Biochemist: The site on this ArsD family arsenic metallochaperone from Anaerovibrio mixes exposed leucines with charges of both signs. How can an antibody Fv cover the hydrophobic parts without leaving buried charges unpaired?

The target is MKKMQIFEGAVCASDGMCGLSVDQELMRIDTVVKVLQNNAYDIDRYIMPGDRKAFLENEVAGEFLRQNGNEALPLILLDGKKVLNGRFPTNDEIAQWLEVPNLPKLLEKK

The starting Fv, numbered sequentially along each chain, is VH: EVQLQQSGPELVKPGASVKISCKASGYSEELPLMNWVKQSHGKSLEWIGDIILPLGIVSYNQKFKARATLTVDKSSSTAYMELRSLTSEDSAVYYCVKVYYGKGIPTGMEVWGTGTTVTVSS VL: DIVMTQSPASLAVSLGQRATISCRASKSLTDKGTTLLHWYQQKPGQPPKLLIYLASKLASGVPVRFSGSGSGTDFTLNIHPVEEEDVATYYCQHDFEIPPTFGSGTKLEIK

Modelled complex:
């Protein structure tokens, strides 16, 4: 089974809501990740600043943060290797990388 | 035995600010996390926040966020904690605590500074 | 904030006997098999010293007479046999979420 890790920067300036497009993307990712977790797929999110230790403990994420800074996030790892940064993956990319049969149908069921 | 050297004791008036330094010897290529902890009257411990060295990425305890500022000076390997609008409730010992990450390194607050006593009195 | 409740507040133990210190969290501290709870010892006039990390792992240089156990919400620090140098205040601390918080401490004395 493939493992996906999504390392996310602080999305809003300090503690407020971001713009509408950012909020919609976060809602999409939150929904997809929760649905996949509920269906026993190995996908996790790590969000700054709360999950800063997960960044520091992961060699790939820690080196990425050191080299590129917070502005280059999110960082997506598949089995510990970078597959994407700078944007969230689409539902199609997630389904392809995690080998999810018919992700749209899973999202319909709740 | 490595110990973080903190600036000396501070006696200040209510409403003033204090800026405490913490000298860290040598960065690891792993990104260390510098924490700041308040200990009131030698008893209770409160986490103020932490900062990723040397990048300056900060996390705050919401209780302190409006009054505290954590910074780092990369060239001198010195971390700072500034606390503003002081009251008698801020009289305490303040510690910096360095946490390293890597294989075989304990998680938890392992390397404590010498402590800085702040006394707020009129 | 996660509330960390330590008991007892103070404890007097004879040399060579067992000291047992309890810590309870208001929320589970275990995530995917990892328990984010640490124990510290603080002697008078000194900064705290890490004793136990991740509930049960000994920090470097800590004698094996210290041990930690527990998962979820209930945790225990054991000292056996108690020695004179163990006179200190002991704190538990979670690192599960921001802000990490500490217990109020347990003062160990020799009777």
């Amino acid at each position: 089974m493939k493992k996906m890790q999504i390392f996310e920067g602080a999305v809003c300036a300090s503690d407020g809501m971001c713009g509408l497009s950012v909020d919609q993307e976060l809602m999409r990712i939150d929904t997809v990740v929760k649905v996949l977790q509920n269906n026993a797929y190995d996908i996790d999110r790590y969000i700054m600043p709360g999950d800063r230790k997960a960044f520091l403990e992961n060699e790939v994420a820690g080196e990425f943060l050191r080299q590129n800074g917070n502005e280059a996030l999110p960082l997506i790892l598949l089995d510990g290797k970078k597959v994407l940064n700078g944007r969230f993956p689409t539902n199609d990319e997630i389904a392809q990388w995690l080998e999810v049969p018919n992700l749209p149908k899973l999202l319909e069921k709740k | 035995e490595v110990q973080l050297q903190q600036s000396g004791p501070e006696l200040v008036k209510p409403g003033a600010s204090v800026k405490i330094s913490c000298k860290a010897s040598g960065y690891s290529e792993e990104l260390p996390l510098m924490n700041w902890v308040k200990q009131s009257h030698g008893k209770s411990l409160e986490w103020i926040g932490d900062i990723i060295l040397p990048l300056g990425i900060v996390s705050y305890n919401q209780k302190f966020k409006a009054r505290a500022t954590l910074t780092v000076d990369k060239s001198s390997s010195t971390a700072y904690m500034e606390l503003r609008s002081l009251t008698s409730e801020d009289s305490a010992v303040y510690y910096c605590v360095k946490v390293y990450y890597g294989k075989g390194i304990p998680t938890g607050m392992e390397v404590w500074g010498t402590g800085t006593t702040v006394t707020v009195s009129s | 904030d996660i509330v960390m409740t330590q008991s007892p507040a103070s404890l007097a133990v004879s040399l060579g006997q067992r000291a047992t210190i309890s810590c309870r969290a208001s929320k589970s501290l275990t995530d995917k098999g990892t328990t984010l709870l640490h124990w510290y010892q603080q002697k008078p006039g000194q900064p705290p010293k890490l004793l136990i990390y991740l509930a049960s792992k000994l920090a470097s240089g800590v004698p094996v007479r210290f041990s930690g156990s527990g998962s979820g919400t209930d945790f225990t620090l054991n000292i056996h046999p108690v020695e004179e140098e163990d006179v200190a205040t002991y704190y538990c601390q979670h690192d599960f979420e921001i802000p990490p918080t500490f217990g109020s401490g347990t003062k160990l004395e020799i009777k």

Structural biologist: All structures and binding effects here are computed, reflecting a prediction model's judgment of the interface rather than any measurement. Initially, heavy-chain L31, L33, I52 and L55 cover target L56 and L65 between them. Heavy-chain D50 forms a salt bridge with target R52, light-chain D95 with target K53, and light-chain K32 with target D44.

Biochemist: What about P to F at position 54 in heavy-chain CDR-H2, with I to Q at position 98 in light-chain CDR-L3?

Structural biologist: The predicted effect is positive, making this the parent sequence. Where proline had no steady contact, F54 lies against target L65 and R66. Q98 trades packing on target R52 for a hydrogen bond. Either could help.

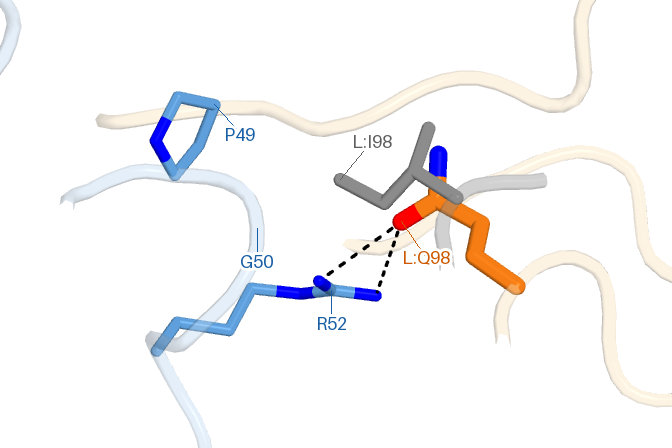
Light-chain I to Q at position 98 near target R52, with old side chains gray, new ones orange and target residues blue. Throughout, dashed lines are the polar contacts of just the one model drawn; the text goes by what most predictions agree on, which may be fewer bonds.

Biochemist: And heavy-chain F to V at position 54, with G to F at 104 in CDR-H3?

Structural biologist: Strongly negative in the prediction, with no reliable pose. Valine may not reach target L65 and R66, or a ring may not fit where glycine grazed target E57.

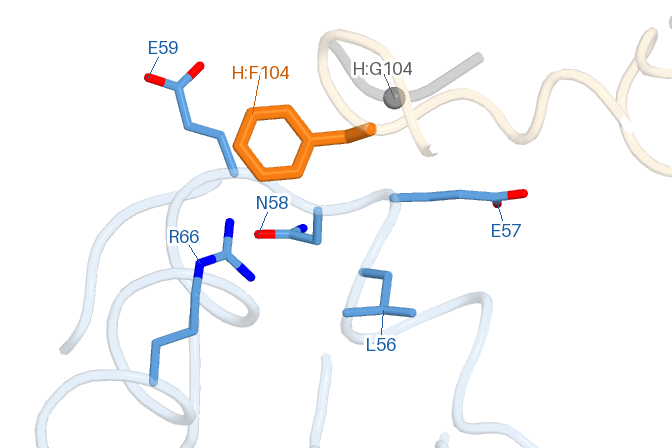
Heavy-chain G to F at position 104 near target E57.

Biochemist: Heavy-chain E to S at position 29 in CDR-H1, and G to D at 104?

Structural biologist: The predicted effect is neutral, so the parent sequence stays. Position 29 loses its backbone hydrogen bond to target R66 and D104 finds no steady partner, while heavy-chain K103 gains contact with target E59, perhaps compensating.

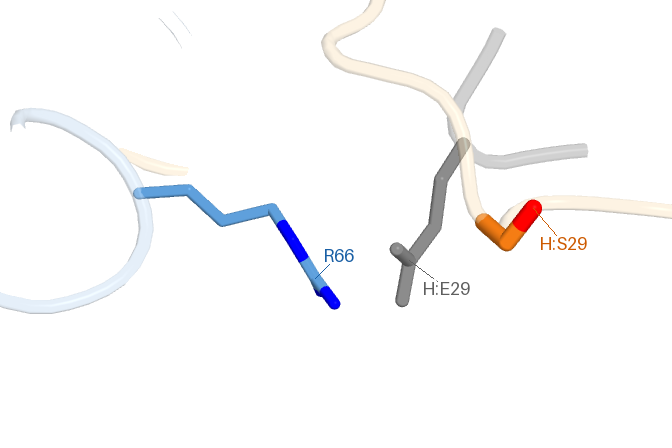
Heavy-chain E to S at position 29 beside target R66.

Biochemist: Take heavy-chain E to D at position 30, I to L at 57, Y to F at 101 and P to F at 106.

Structural biologist: These have a positive predicted effect and join the parent sequence. Proline touched only target E57, whereas F106 spans target K53, L56 and E57, with a backbone hydrogen bond to E57. That broader cover may help, though it isn't isolated. L57 shifts from target P49 to M48, F101 keeps tyrosine's contacts, and D30 grazes target R66.

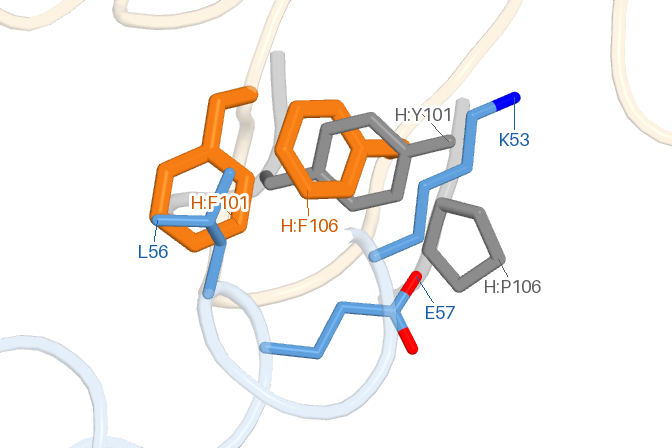
Heavy-chain Y to F at position 101 and P to F at 106, with target K53, L56 and E57.

Biochemist: What of heavy-chain P to L at position 32, L to F at 57, G to A at 104 and F to V at 106?

Structural biologist: The predicted effect is sharply negative. No convincing pose remains. The replacements disturb packing on target L56, M48 and E57 together, so hydrophobicity alone seems insufficient without the right shape.

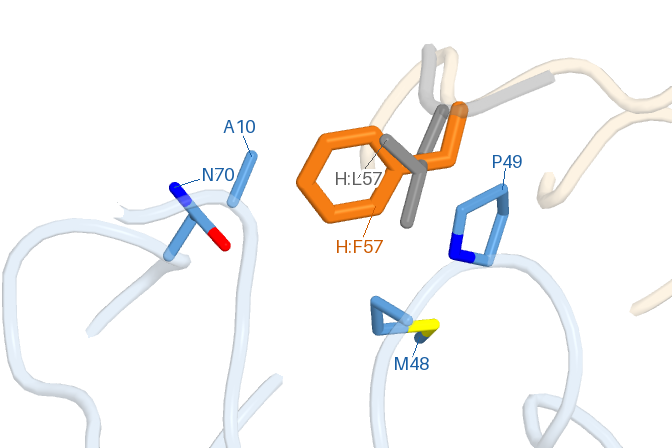
Heavy-chain L to F at position 57 near target M48 and P49.

Biochemist: Heavy-chain I to L at position 52, S to K at 59, F to Y at 101 and F to D at 106?

Structural biologist: A large negative effect is predicted, without a dependable pose. I52 covered target M48 and L56. Lysine might crowd target R52, which serine touched, and aspartate brings like charge toward target E57.

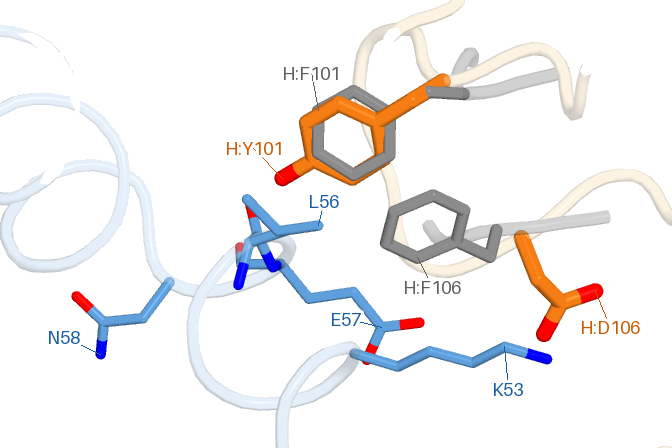
Heavy-chain F to Y at position 101 and F to D at 106, overlaid on the parent pose near target L56 and E57.

Biochemist: Suppose the heavy chain takes L to Y at position 55, S to K at 59, I to T at 105 and F to V at 106.

Structural biologist: The computed effect is strongly negative, and the placement is uncertain. Tyrosine may overfill leucine's spot against target L65, G69 and N70. I105 only brushed target E57, but the replacements at 59 and 106 are recurring suspects.

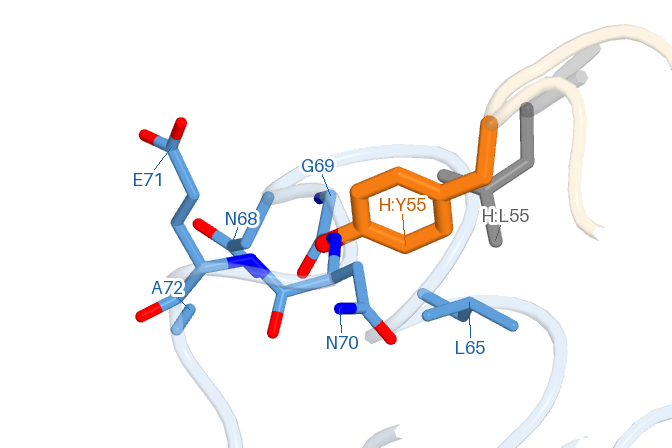
Heavy-chain L to Y at position 55, overlaid on the parent pose near target L65, G69 and N70.

Biochemist: How about heavy-chain P to I at position 32, F to L at 54, S to D at 59 and F to Y at 106?

Structural biologist: Heavily negative, the prediction says, with no trustworthy pose. P32, F54 and F106 all touched target L56. Aspartate could in principle pair with target R52, but that does not rescue this combination.

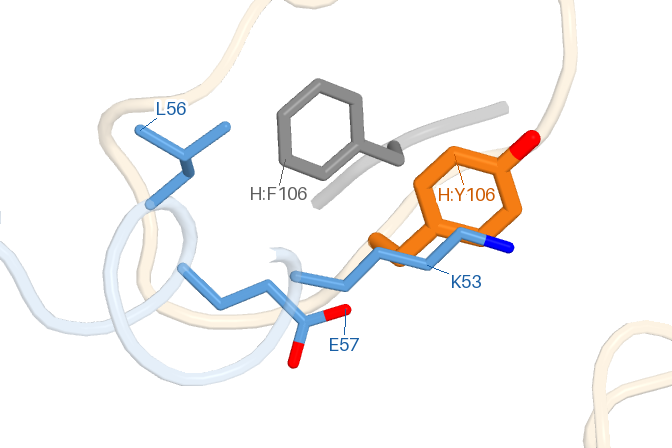
Heavy-chain F to Y at position 106 near target K53, L56 and E57.

Biochemist: Just heavy-chain F to N at position 54 and F to Y at 101?

Structural biologist: The predicted effect is very negative, leaving no settled pose. Tyrosine occupied 101 earlier, so I suspect asparagine, a small, polar substitute for a ring covering target L56, L65 and R66.

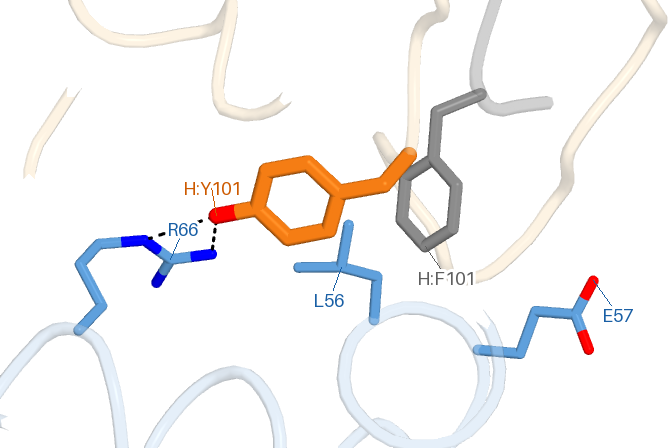
Heavy-chain F to Y at position 101 near target L56 and E57.

Biochemist: Heavy-chain V to T at position 58 and F to Y at 101, with light-chain P to D at 100?

Structural biologist: This variant has a positive predicted effect and becomes the parent sequence. The contacts don't explain why. T58 grazes target P49 as valine did, Y101 and D100 have no steady partners, and light-chain Q98 loses its hydrogen bond, although heavy-chain I105 gains packing on target E57.

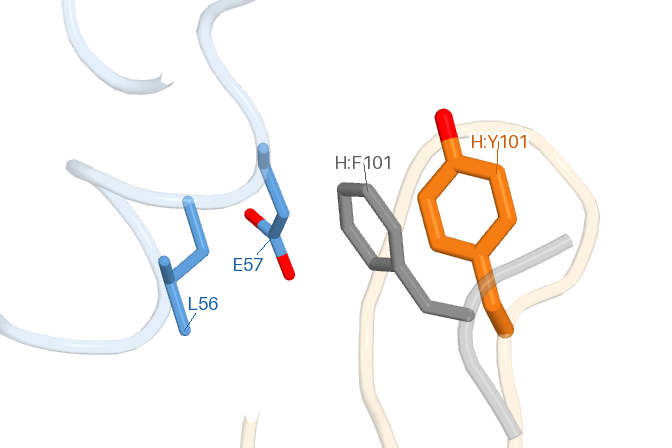
Heavy-chain F to Y at position 101 beside target L56 and E57.

Biochemist: And heavy-chain D to Y at position 30, P to T at 32, F to Q at 54 and L to I at 57?

Structural biologist: The predicted effect is steeply negative. The pose shifts, and Q54 keeps none of the ring's contacts with target L56, L65 and R66, a plausible cause. T32 loses a faint contact, Y30 brushes target R66, and I57 retains target M48.

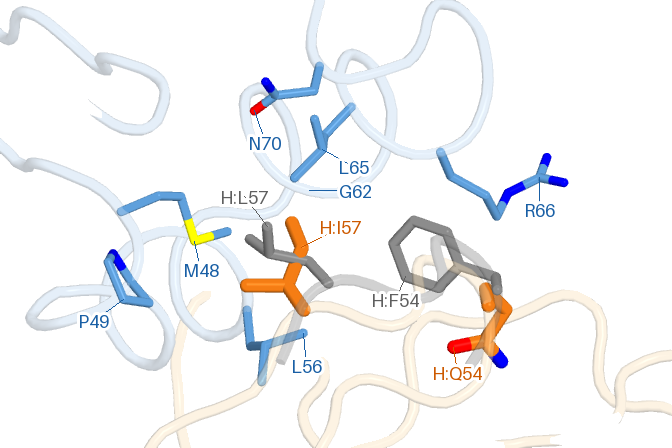
Heavy-chain F to Q at position 54 and L to I at 57, with target M48, L56, L65 and R66.

Biochemist: Consider heavy-chain F to E at position 54, L to Y at 55, S to R at 59 and F to E at 106.

Structural biologist: A strongly negative effect is computed, with no credible pose. Charges replace both rings that covered target L56, probably a costly exchange, and bulkier residues may crowd target L65 and R52.

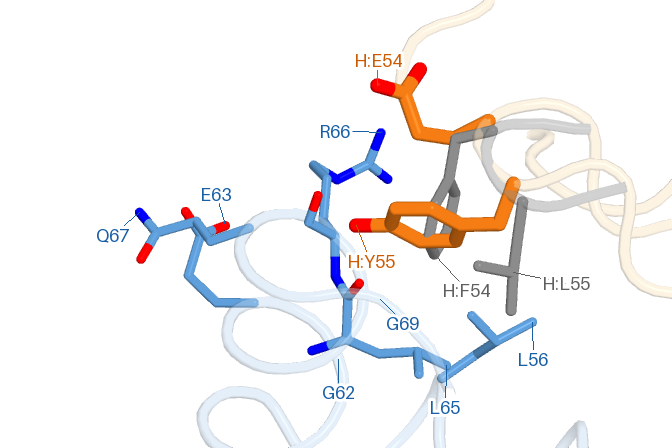
Heavy-chain L to Y at position 55 and F to E at 54, overlaid on the parent pose near target L65 and R66.

Biochemist: Heavy-chain L to P at position 53 and G to D at 104, with light-chain Q to I at 98?

Structural biologist: The prediction is strongly negative. The Fv adopts a different pose, losing faint contacts from 104 and 98. L53 had no steady target contact, but proline might distort CDR-H2, which carries F54 and L55.

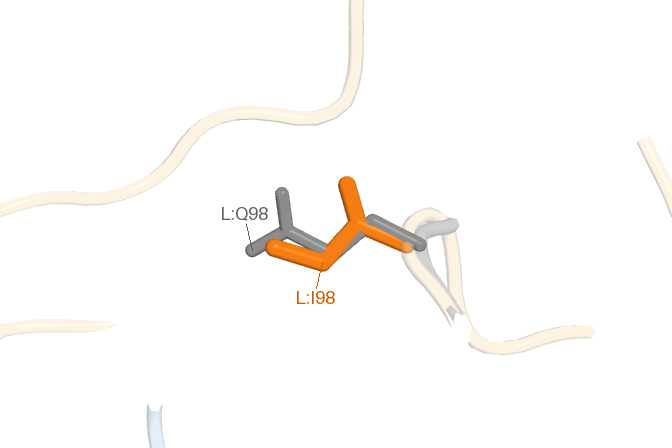
Light-chain Q to I at position 98, with the old binder overlaid on the new pose and no target residue close enough to draw.

Biochemist: What about heavy-chain P to S at position 32, Y to F at 100 and T to P at 107, with light-chain Q to I at 98?

Structural biologist: The predicted effect is positive, and the parent sequence takes them all. I98 rests against target R52, which glutamine only brushed. The heavy-chain replacements make no steady contacts but may reshape their loops, since L31 now meets target G62 and R66, and L33 meets target L56.

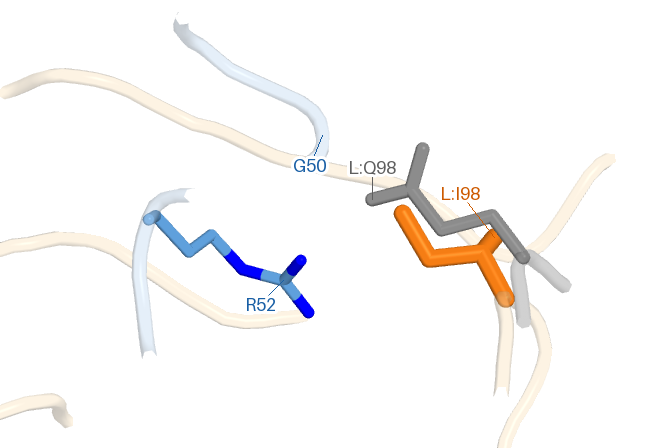
Light-chain Q to I at position 98 beside target G50 and R52.

Biochemist: Heavy-chain L to I at position 57 and G to D at 104?

Structural biologist: The predicted effect is negligible, so the parent sequence stands. Position 57 swaps target M48 for N70, and 104 still has no steady partner, which may be why aspartate is tolerated.

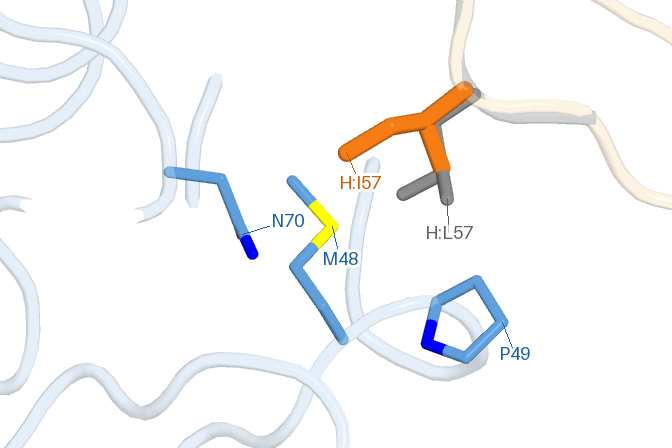
Heavy-chain L to I at position 57 near target M48 and N70.

Biochemist: Heavy-chain L to Y at position 33 and F to K at 54?

Structural biologist: Predicted binding takes a large negative turn, with no reliable pose. Tyrosine may crowd target K53 and L56, where leucine fitted, while lysine replaces a ring with positive charge beside target R66.

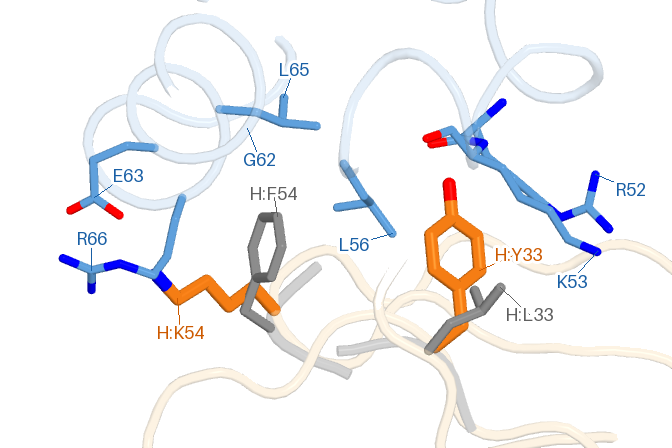
Heavy-chain L to Y at position 33 and F to K at 54, overlaid on the parent pose near target K53, L56 and R66.

Biochemist: Which design is best overall?

Structural biologist: The current parent sequence, with a confidently modelled interface and far better predicted binding than the start: VH: EVQLQQSGPELVKPGASVKISCKASGYSEDLSLMNWVKQSHGKSLEWIGDIILFLGLTSYNQKFKARATLTVDKSSSTAYMELRSLTSEDSAVYYCVKVFYGKGIFPGMEVWGTGTTVTVSS VL: DIVMTQSPASLAVSLGQRATISCRASKSLTDKGTTLLHWYQQKPGQPPKLLIYLASKLASGVPVRFSGSGSGTDFTLNIHPVEEEDVATYYCQHDFEIPDTFGSGTKLEIK

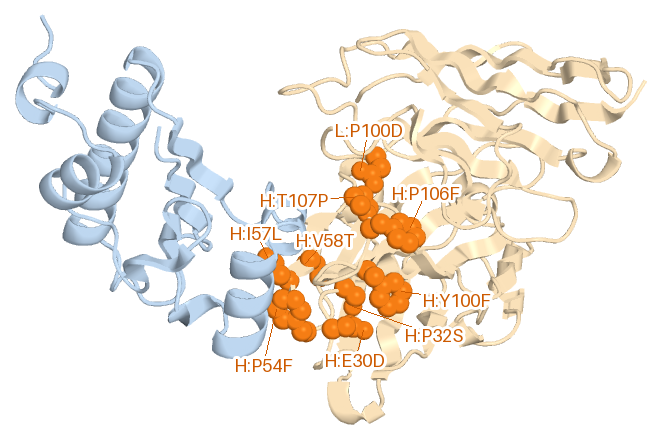
The final complex, with target pale blue, binder pale orange and side chains differing from the start as orange spheres.

Biochemist: So what does this target want?

Structural biologist: The predictions favor hydrophobic cover from the heavy chain: F54 across target L56, L65 and R66, aliphatic L31, L33, I52, L55 and L57 around it, and aromatic Y101 against target L56 and E57. Complementary charges complete the interface, with heavy-chain D50 pairing with target R52, light-chain D95 and D100 with target K53, and light-chain K32 with target D44.

They also favor keeping heavy-chain F106, though it is not among the final model's steady contacts. They disfavor giving up F54, placing charge at heavy-chain 59 or putting proline at heavy-chain 53. Those warnings remain inferences, because every variant combines replacements.